Interviewer: The target is a His/Gly/Thr/Pro-type tRNA ligase C-terminal domain-containing protein from Alphaproteobacteria, possibly just one domain of it.

Target sequence: MMLCNEPAPPPRPVVIAPLGAAAESKALGIARVLRRDGIAVEQDYRGNMKRRMQRANKVNARAVIILGDDELTKGVAQLKDLDSGTQREVPLDGLAAALKV

Starting minibinder: GKTVIVDIKVKNIIIDEYDEDDLLFFTLNFELDGKPVSLKAVSFGKNSKKIYEALRTFKGRTFRFTITIFKDGSVIATLDPAEVLPN

In silico complex, binder last:
């Protein structure tokens, strides 16, 4: 029986946390665009903010994209960097650039 | 969400839970537009640990928070690192 090399660890994901049904629908398109640009993405739309943040931590996320109704109206998202602890507002079309590794 | 920047005295900040994964759950009591407000908030990452340590260390001080309040009642609070340190 041959031993196989273990694969490299997967990249740390970015978690998208939409708040509300309209944001959940928009998050699908955002995830598609980010994945096309090579960004590992997980979507989390279950439960309250406490549970969502716990899950983001468990998957070792490097950032959380938070998107509510106000953000949709403005065409932006709240980007929380989990390494630096910073939070900033980022245009939706600028998320990939903001998140490049 | 609606983002506000508020100065909150440490005595008006209650630590509800701090776990091993550097998640901080806390209650912020402050005035917004002249009315008292009590918000449950979450912070995480390195900012959470700085907030936790600052609240335990500098009990007589006022700290500046950037708070985003979402329509579903969710709240995220970030403490500006430059305003945490007693320089």
């Amino acid at each position: 029986m041959m031993l196989c090399n273990e694969p490299a660890p997967p990249p740390r994901p970015v978690v998208i946390a939409p708040l509300g049904a309209a944001a959940e629908s928009k998050a699908l398109g955002i995830a598609r665009v980010l994945r096309r640009d090579g960004i590992a993405v997980e979507q989390d739309y279950r439960g309250n903010m406490k549970r969502r943040m716990q899950r983001a931590n468990k998957v070792n996320a490097r950032a959380v994209i938070i998107l509510g109704d106000d953000e949709l109206t403005k065409g932006v998202a709240q980007l929380k960097d989990l390494d630096s602890g910073t939070q900033r507002e980022v245009p939706l079309d600028g998320l990939a650039a903001a998140l490049k590794v | 969400g609606k983002t506000v920047i508020v100065d909150i005295k440490v005595k008006n900040i209650i630590i509800d839970e701090y776990d091993e994964d550097d998640l901080l759950f806390f209650t912020l009591n402050f005035e917004l537009d002249g009315k008292p407000v009590s918000l449950k908030a979450v912070s995480f990452g390195k900012n959470s640990k700085k907030i936790y340590e600052a609240l335990r260390t500098f009990k007589g001080r006022t700290f500046r928070f950037t708070i985003t309040i979402f329509k579903d009642g969710s709240v995220i609070a970030t403490l500006d690192p430059a305003e945490v340190l007693p320089n």

Designer: Every structure here, and every gain or loss in binding, is a computational estimate rather than a measurement.

Interviewer: Do Gly1Met and Leu23Tyr together weaken the binder's hold on the target?

Designer: Yes, it is predicted to be weaker. In the starting design, our incumbent, the backbone of binder Gly1 hydrogen-bonds to target Glu71, and strand residue Leu23 rests against target Gln54 and Asn57. Both replacements add bulk and may crowd those spots, but the variant cannot be placed reliably, so neither can be singled out.

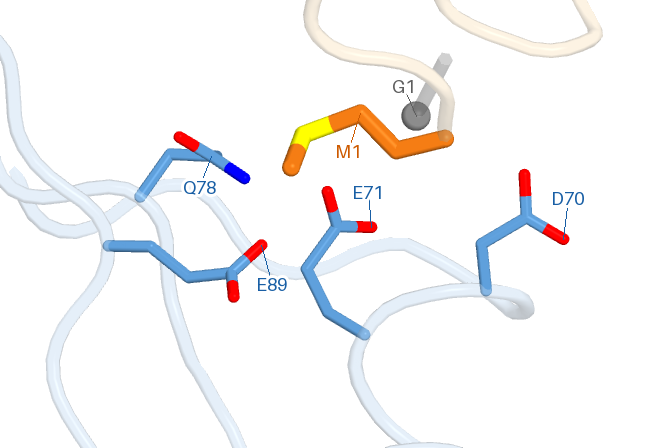
Gly1Met laid onto the earlier pose near target Asp70 and Glu71, with the old residue gray, the new one orange and target residues blue. Throughout, dashed lines are the polar contacts of just the one model drawn; the text counts only contacts that most of the models share.

Interviewer: Does binding get worse or better with Lys71Asp and Ser74Asp?

Designer: Worse, the prediction says. The binder's loop residue Lys71 forms a salt bridge with target Asp70, and its strand residue Ser74 touches target Met49. The new pose is uncertain, but one aspartate could face a like charge and the other a greasy side chain, both poor matches.

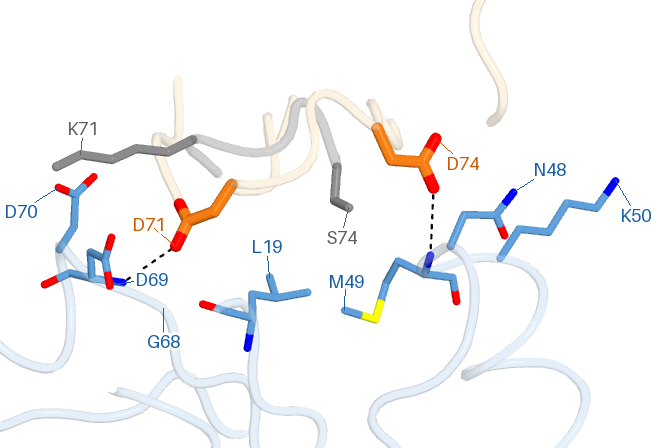
Lys71Asp and Ser74Asp, with target Met49, Asp69 and Asp70.

Interviewer: Would a variant with Phe25Leu and Ser43Ala outcompete the incumbent?

Designer: No, it is expected to lose. Both are strand positions in the binder: Phe25 lies against target Lys50 and Gln54, while Ser43 has no lasting contact. Leucine may cover those long side chains less well than a flat ring, though with two mutations and no dependable pose, that is only an inference.

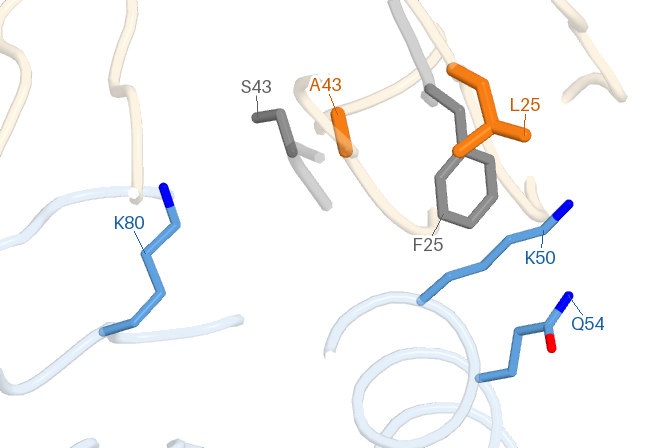
Phe25Leu and Ser43Ala laid onto the earlier pose, with target Lys50, Gln54 and Lys80.

Interviewer: Do Leu23Ser and Phe70Gln make this a weaker binder?

Designer: Yes, weaker in the model. Besides shrinking binder Leu23, this removes a strand phenylalanine that nestles among target Leu19, Ile66, Glu71 and Gln78. No trustworthy pose emerges. Both mutations trade hydrophobic surface for polar groups, so either could be costly.

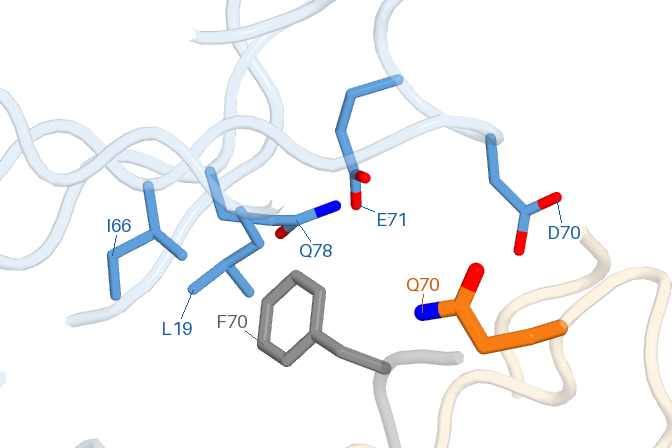
Phe70Gln laid onto the earlier pose, with target Leu19, Ile66, Glu71 and Gln78.

Interviewer: Which way does binding go with Asp19Asn and Ile76Tyr?

Designer: Most likely it gets worse. On the binder's strands, Asp19 only grazes target Gln54, whereas Ile76 sits against target Met49, Ile66 and Gln87. Tyrosine may be too large there, but the variant's placement is unclear, and the charge lost at position 19 could also matter.

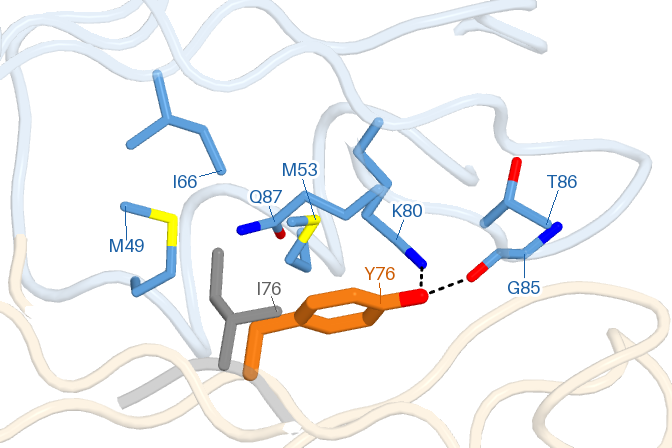
Ile76Tyr, with target Met49, Ile66, Lys80 and Gln87.

Interviewer: Would Asp22Asn with Leu79Val beat the incumbent for the target?

Designer: Yes, it is predicted to, and it becomes the incumbent. Binder strand position 22 goes from no regular contact to brushing target Asn57, and loop position 79 makes no stable contact before or after. Such small differences do not explain the gain.

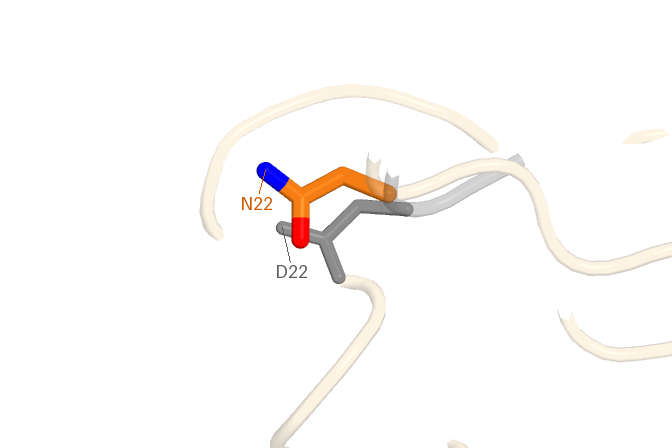
Asp22Asn, with no target residue close enough to be drawn.

Interviewer: Is binding weaker once Gly1Glu and Thr78Ser are added?

Designer: Yes, much weaker by prediction. In this incumbent, the binder's Gly1 backbone hydrogen-bonds to target Asp70 and Glu71, and its strand residue Thr78 to target Lys80 and Gln87. Glutamate could be repelled by that acidic pair, while serine keeps the hydroxyl but loses a methyl that may position it. With the pose unresolved, I cannot separate them.

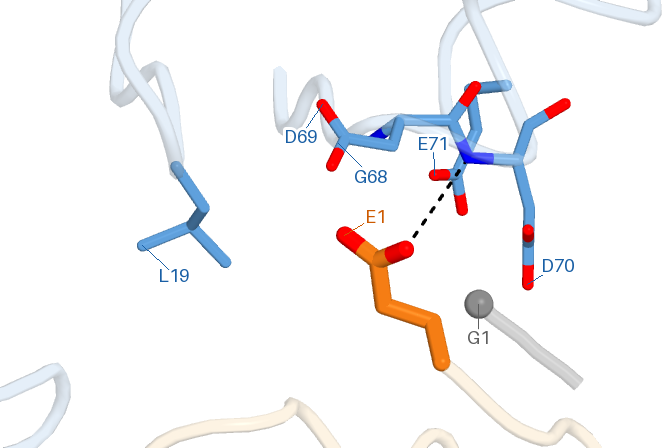
Gly1Glu, with target Asp69, Asp70 and Glu71.

Interviewer: Do Thr3Val and Ile76Val leave binding worse or better?

Designer: Worse, going by the model, which finds no convincing pose. Binder Thr3, on the first strand, has no consistent contact, while Ile76 touches target Met49 and Ile66. Valine is a carbon shorter and may leave a gap, though the other mutation could instead affect the fold.

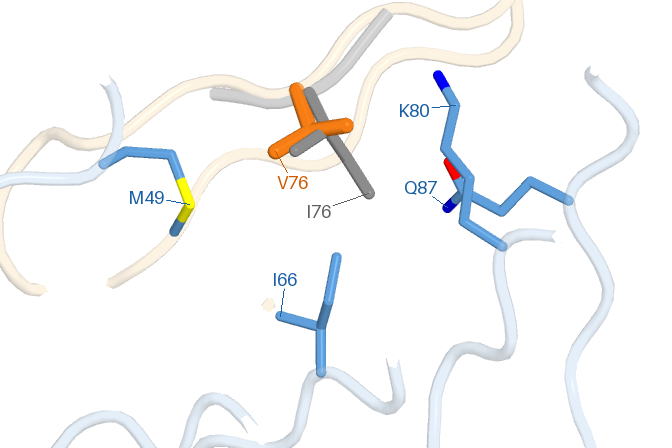
Ile76Val, with target Met49, Ile66, Lys80 and Gln87.

Interviewer: Would Phe25Ile alone outcompete the incumbent?

Designer: No, it is expected to lose badly, and it has no reliable pose. This isolates the binder's ring against target Lys50 and Gln54. Isoleucine and the earlier leucine are both hydrophobic, so I infer that the site needs the ring's breadth or reach as well.

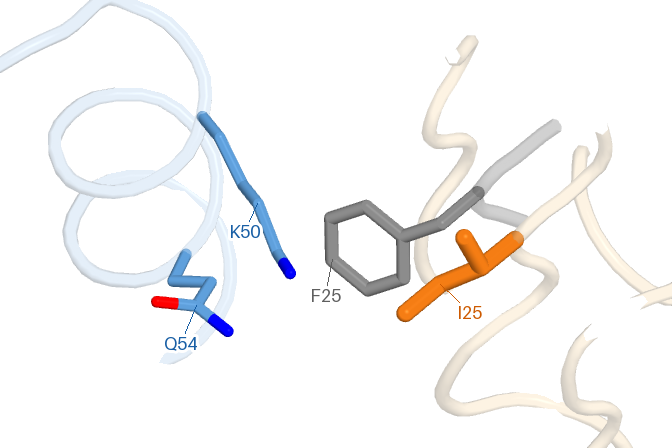
Phe25Ile, with target Lys50 and Gln54.

Interviewer: Do Gly45Val and Phe70Arg weaken binding?

Designer: Yes, the predicted drop is large. The binder's loop residue Gly45 just skims target Leu82, and valine could restrict the backbone there. Arginine replaces the ring beside target Leu19 and Ile66 with a charge that may be hard to bury. The pose is too uncertain to favor either explanation.

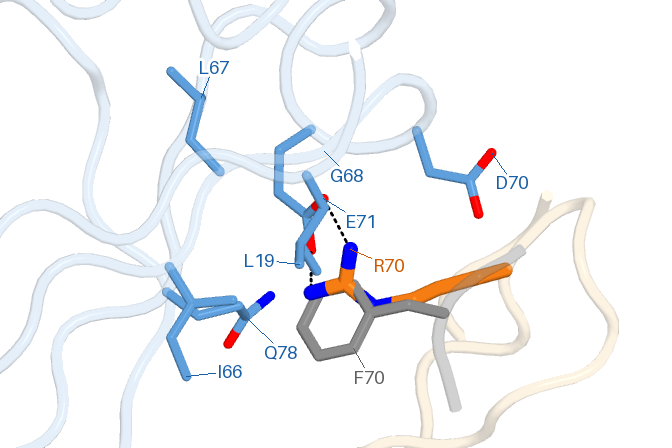
Phe70Arg, with target Leu19, Ile66, Glu71 and Gln78.

Interviewer: Is binding worse or better with Phe70Lys and Ala77Val?

Designer: Much worse, most likely, and the variant cannot be positioned with confidence. Binder Ala77 hydrogen-bonds to target Lys80 through its strand backbone, which a bulkier residue might displace. Glutamine, arginine and lysine at binder position 70 all appear in losing variants, suggesting a preference for a hydrophobic residue, although each has a companion mutation.

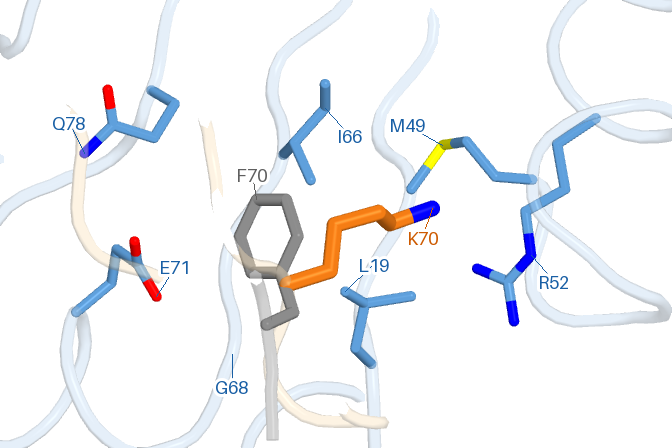
Phe70Lys laid onto the earlier pose, with target Leu19, Ile66, Glu71 and Gln78.

Interviewer: Would Leu23Ser by itself win against the incumbent?

Designer: No, it is predicted to lose. Binder Leu23 now lies across target Met53, Gln54 and Asn57, on one helix. The variant's pose is doubtful, but serine is presumably too small and polar to cover them. The earlier tyrosine variant also loses, so size alone may not be enough.

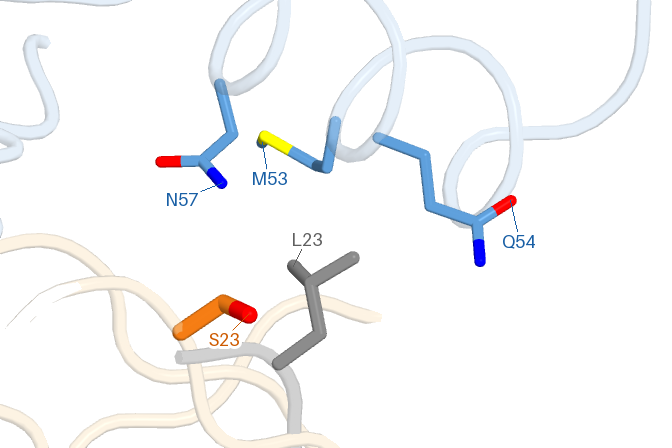
Leu23Ser, with target Met53, Gln54 and Asn57.

Interviewer: Do Asp19Glu and Val42Phe make it a weaker binder?

Designer: No, a far stronger one in the prediction, and this is the new incumbent. Binder Asp19 has no persistent contact at this stage, but the longer glutamate reaches target Gln54, touching it and forming a hydrogen bond. On another binder strand, Val42 hardly meets target Met53, whereas phenylalanine presses against both Met49 and Met53. Flexible methionines mold well around aromatic rings. Both mutations seem to close gaps, so neither gets sole credit.

Elsewhere, binder Lys2 gains a salt bridge with target Asp70, binder Gly45 a backbone hydrogen bond with target Leu82, and binder Lys46 a contact with target Ser84. Binder Lys71 loses its bridge to Asp70, and binder Phe70 leaves target Gln78.

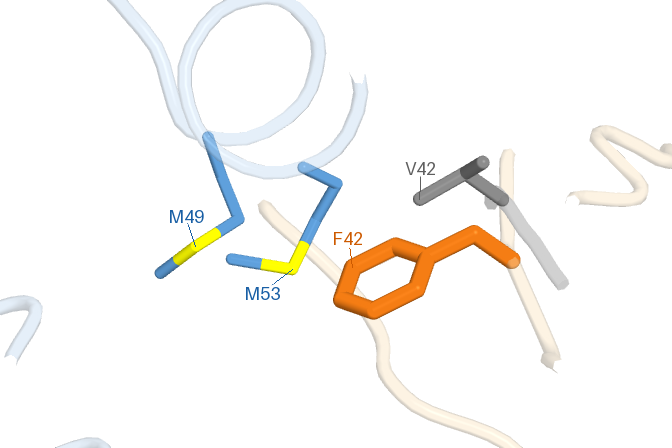
Val42Phe, with target Met49 and Met53.

Interviewer: Does binding get worse or better with Glu20Asp and Asn47Leu?

Designer: Better, by prediction, and both carry forward. The binder's loop residue Glu20 only brushes target Asn57 and Lys58, while the shorter aspartate hydrogen-bonds to Asn57, perhaps because it holds its carboxylate in a better place. In the binder's helix, Leu47 keeps the asparagine's backbone bond to target Ser84 and its contact with target Gly85. It gives up a hydrogen bond to the Gly85 backbone, as does binder Thr78. Those bonds look expendable, but which mutation helps is unsettled.

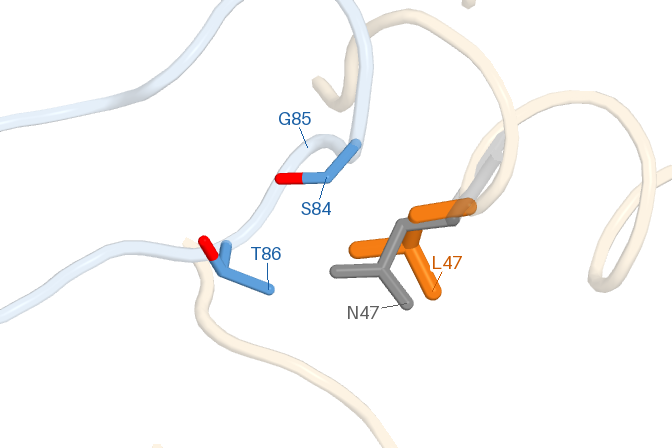
Asn47Leu, with target Ser84, Gly85 and Thr86.

Interviewer: On this background, would Phe25Ile outcompete the incumbent?

Designer: No, it is expected to lose heavily again. Isoleucine keeps the contact with target Lys50 but loses Gln54. Nearby, binder Glu19 stops resting on Gln54, binder Asp20 loses its bond to target Asn57, and binder Leu23 leaves target Met53. New contacts from binder Phe42, Phe70 and Lys71, to target Lys50, Gln78 and Asp70 respectively, do not compensate. The ring seems to help seat its neighbors along the target helix.

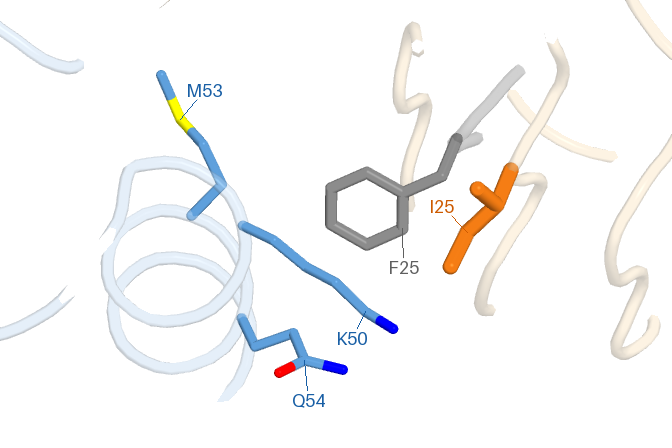
Phe25Ile, with target Lys50, Met53 and Gln54.

Interviewer: Does Ser48Ala weaken binding?

Designer: No, it is predicted to strengthen it, and the variant takes over as incumbent. Neither residue at this binder helix position keeps contact with the target, though binder Asn22 gains a hydrogen bond to the backbone of target Leu82. Alanine favors helices and may steady the segment beside the target's loop, but that is an indirect guess.

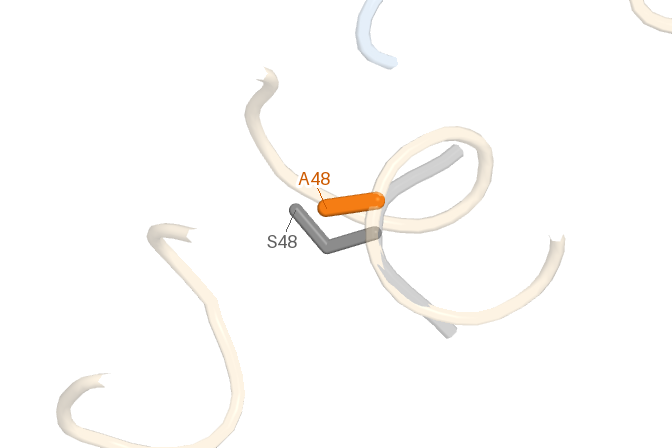
Ser48Ala, with no target residue close enough to be drawn.

Interviewer: Is binding worse or better with Lys2Ala and Ile76Met?

Designer: Much worse, according to the model. Binder Lys2, on the first strand, has a salt bridge with target Asp70, which alanine scarcely reaches. Binder Ile76 now contacts target Gln78, Lys80 and Gln87; methionine keeps only Gln87 and adds Ile66. Binder Phe44 gains contact with Lys80, but binder Asn22, Phe70 and Lys71 lose their links to target Leu82, Gly68 and Asp69 respectively. Either the missing charge or the altered shape could be responsible.

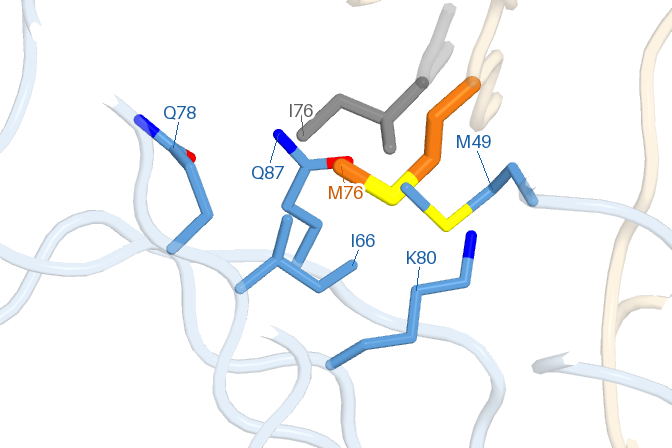
Ile76Met, with target Ile66, Gln78, Lys80 and Gln87.

Interviewer: Which design comes out best overall?

Designer: The one carrying Asp19Glu, Glu20Asp, Asp22Asn, Val42Phe, Asn47Leu, Ser48Ala and Leu79Val. It is predicted to bind far better than the start, with a confidently modelled interface.

Final sequence: GKTVIVDIKVKNIIIDEYEDDNLLFFTLNFELDGKPVSLKAFSFGKLAKKIYEALRTFKGRTFRFTITIFKDGSVIATVDPAEVLPN

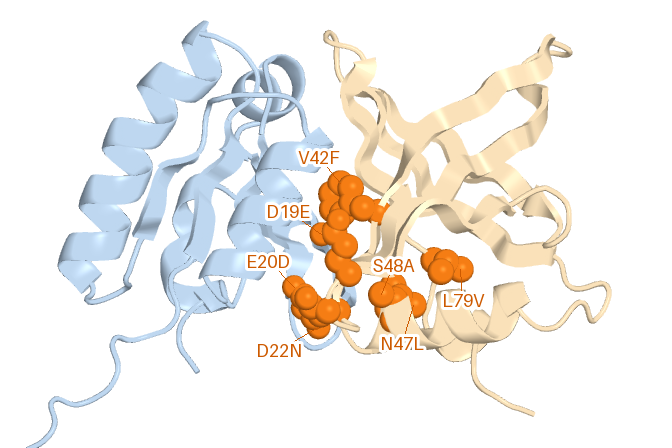
The final complex, with the target pale blue, the binder pale orange and side chains that differ from the start as orange spheres.

Interviewer: What does this target want from a binder?

Designer: The predictions favor broad hydrophobic cover for the target helix running from Met49 to Lys58, supplied by binder Leu23, Phe25, Phe42 and Phe44. Single mutations support Phe25 most firmly, then Leu23. Along the edge, they favor polar side chains of suitable length: binder Glu17 to target Lys50, Glu19 to Gln54, Asp20 to Asn57 and Lys58, and Asn22 to Asn57.

Binder residues 45 to 47 pair backbone to backbone with the target's loop from Leu82 to Ser84, with helix-friendly alanine favored at binder position 48. Paired mutations suggest, less firmly, keeping binder Phe70 against target Leu19 and Ile66, binder Ile76 against the target's strands, and binder Lys2 and Lys71 opposite target Asp70 and Asp69.

The predictions argue against removing the ring at binder position 25 or shrinking Leu23 to serine. More tentatively, they disfavor polar residues at binder position 70, reshaping Ile76, and placing acids beside the target's acidic stretch from Asp69 to Glu71.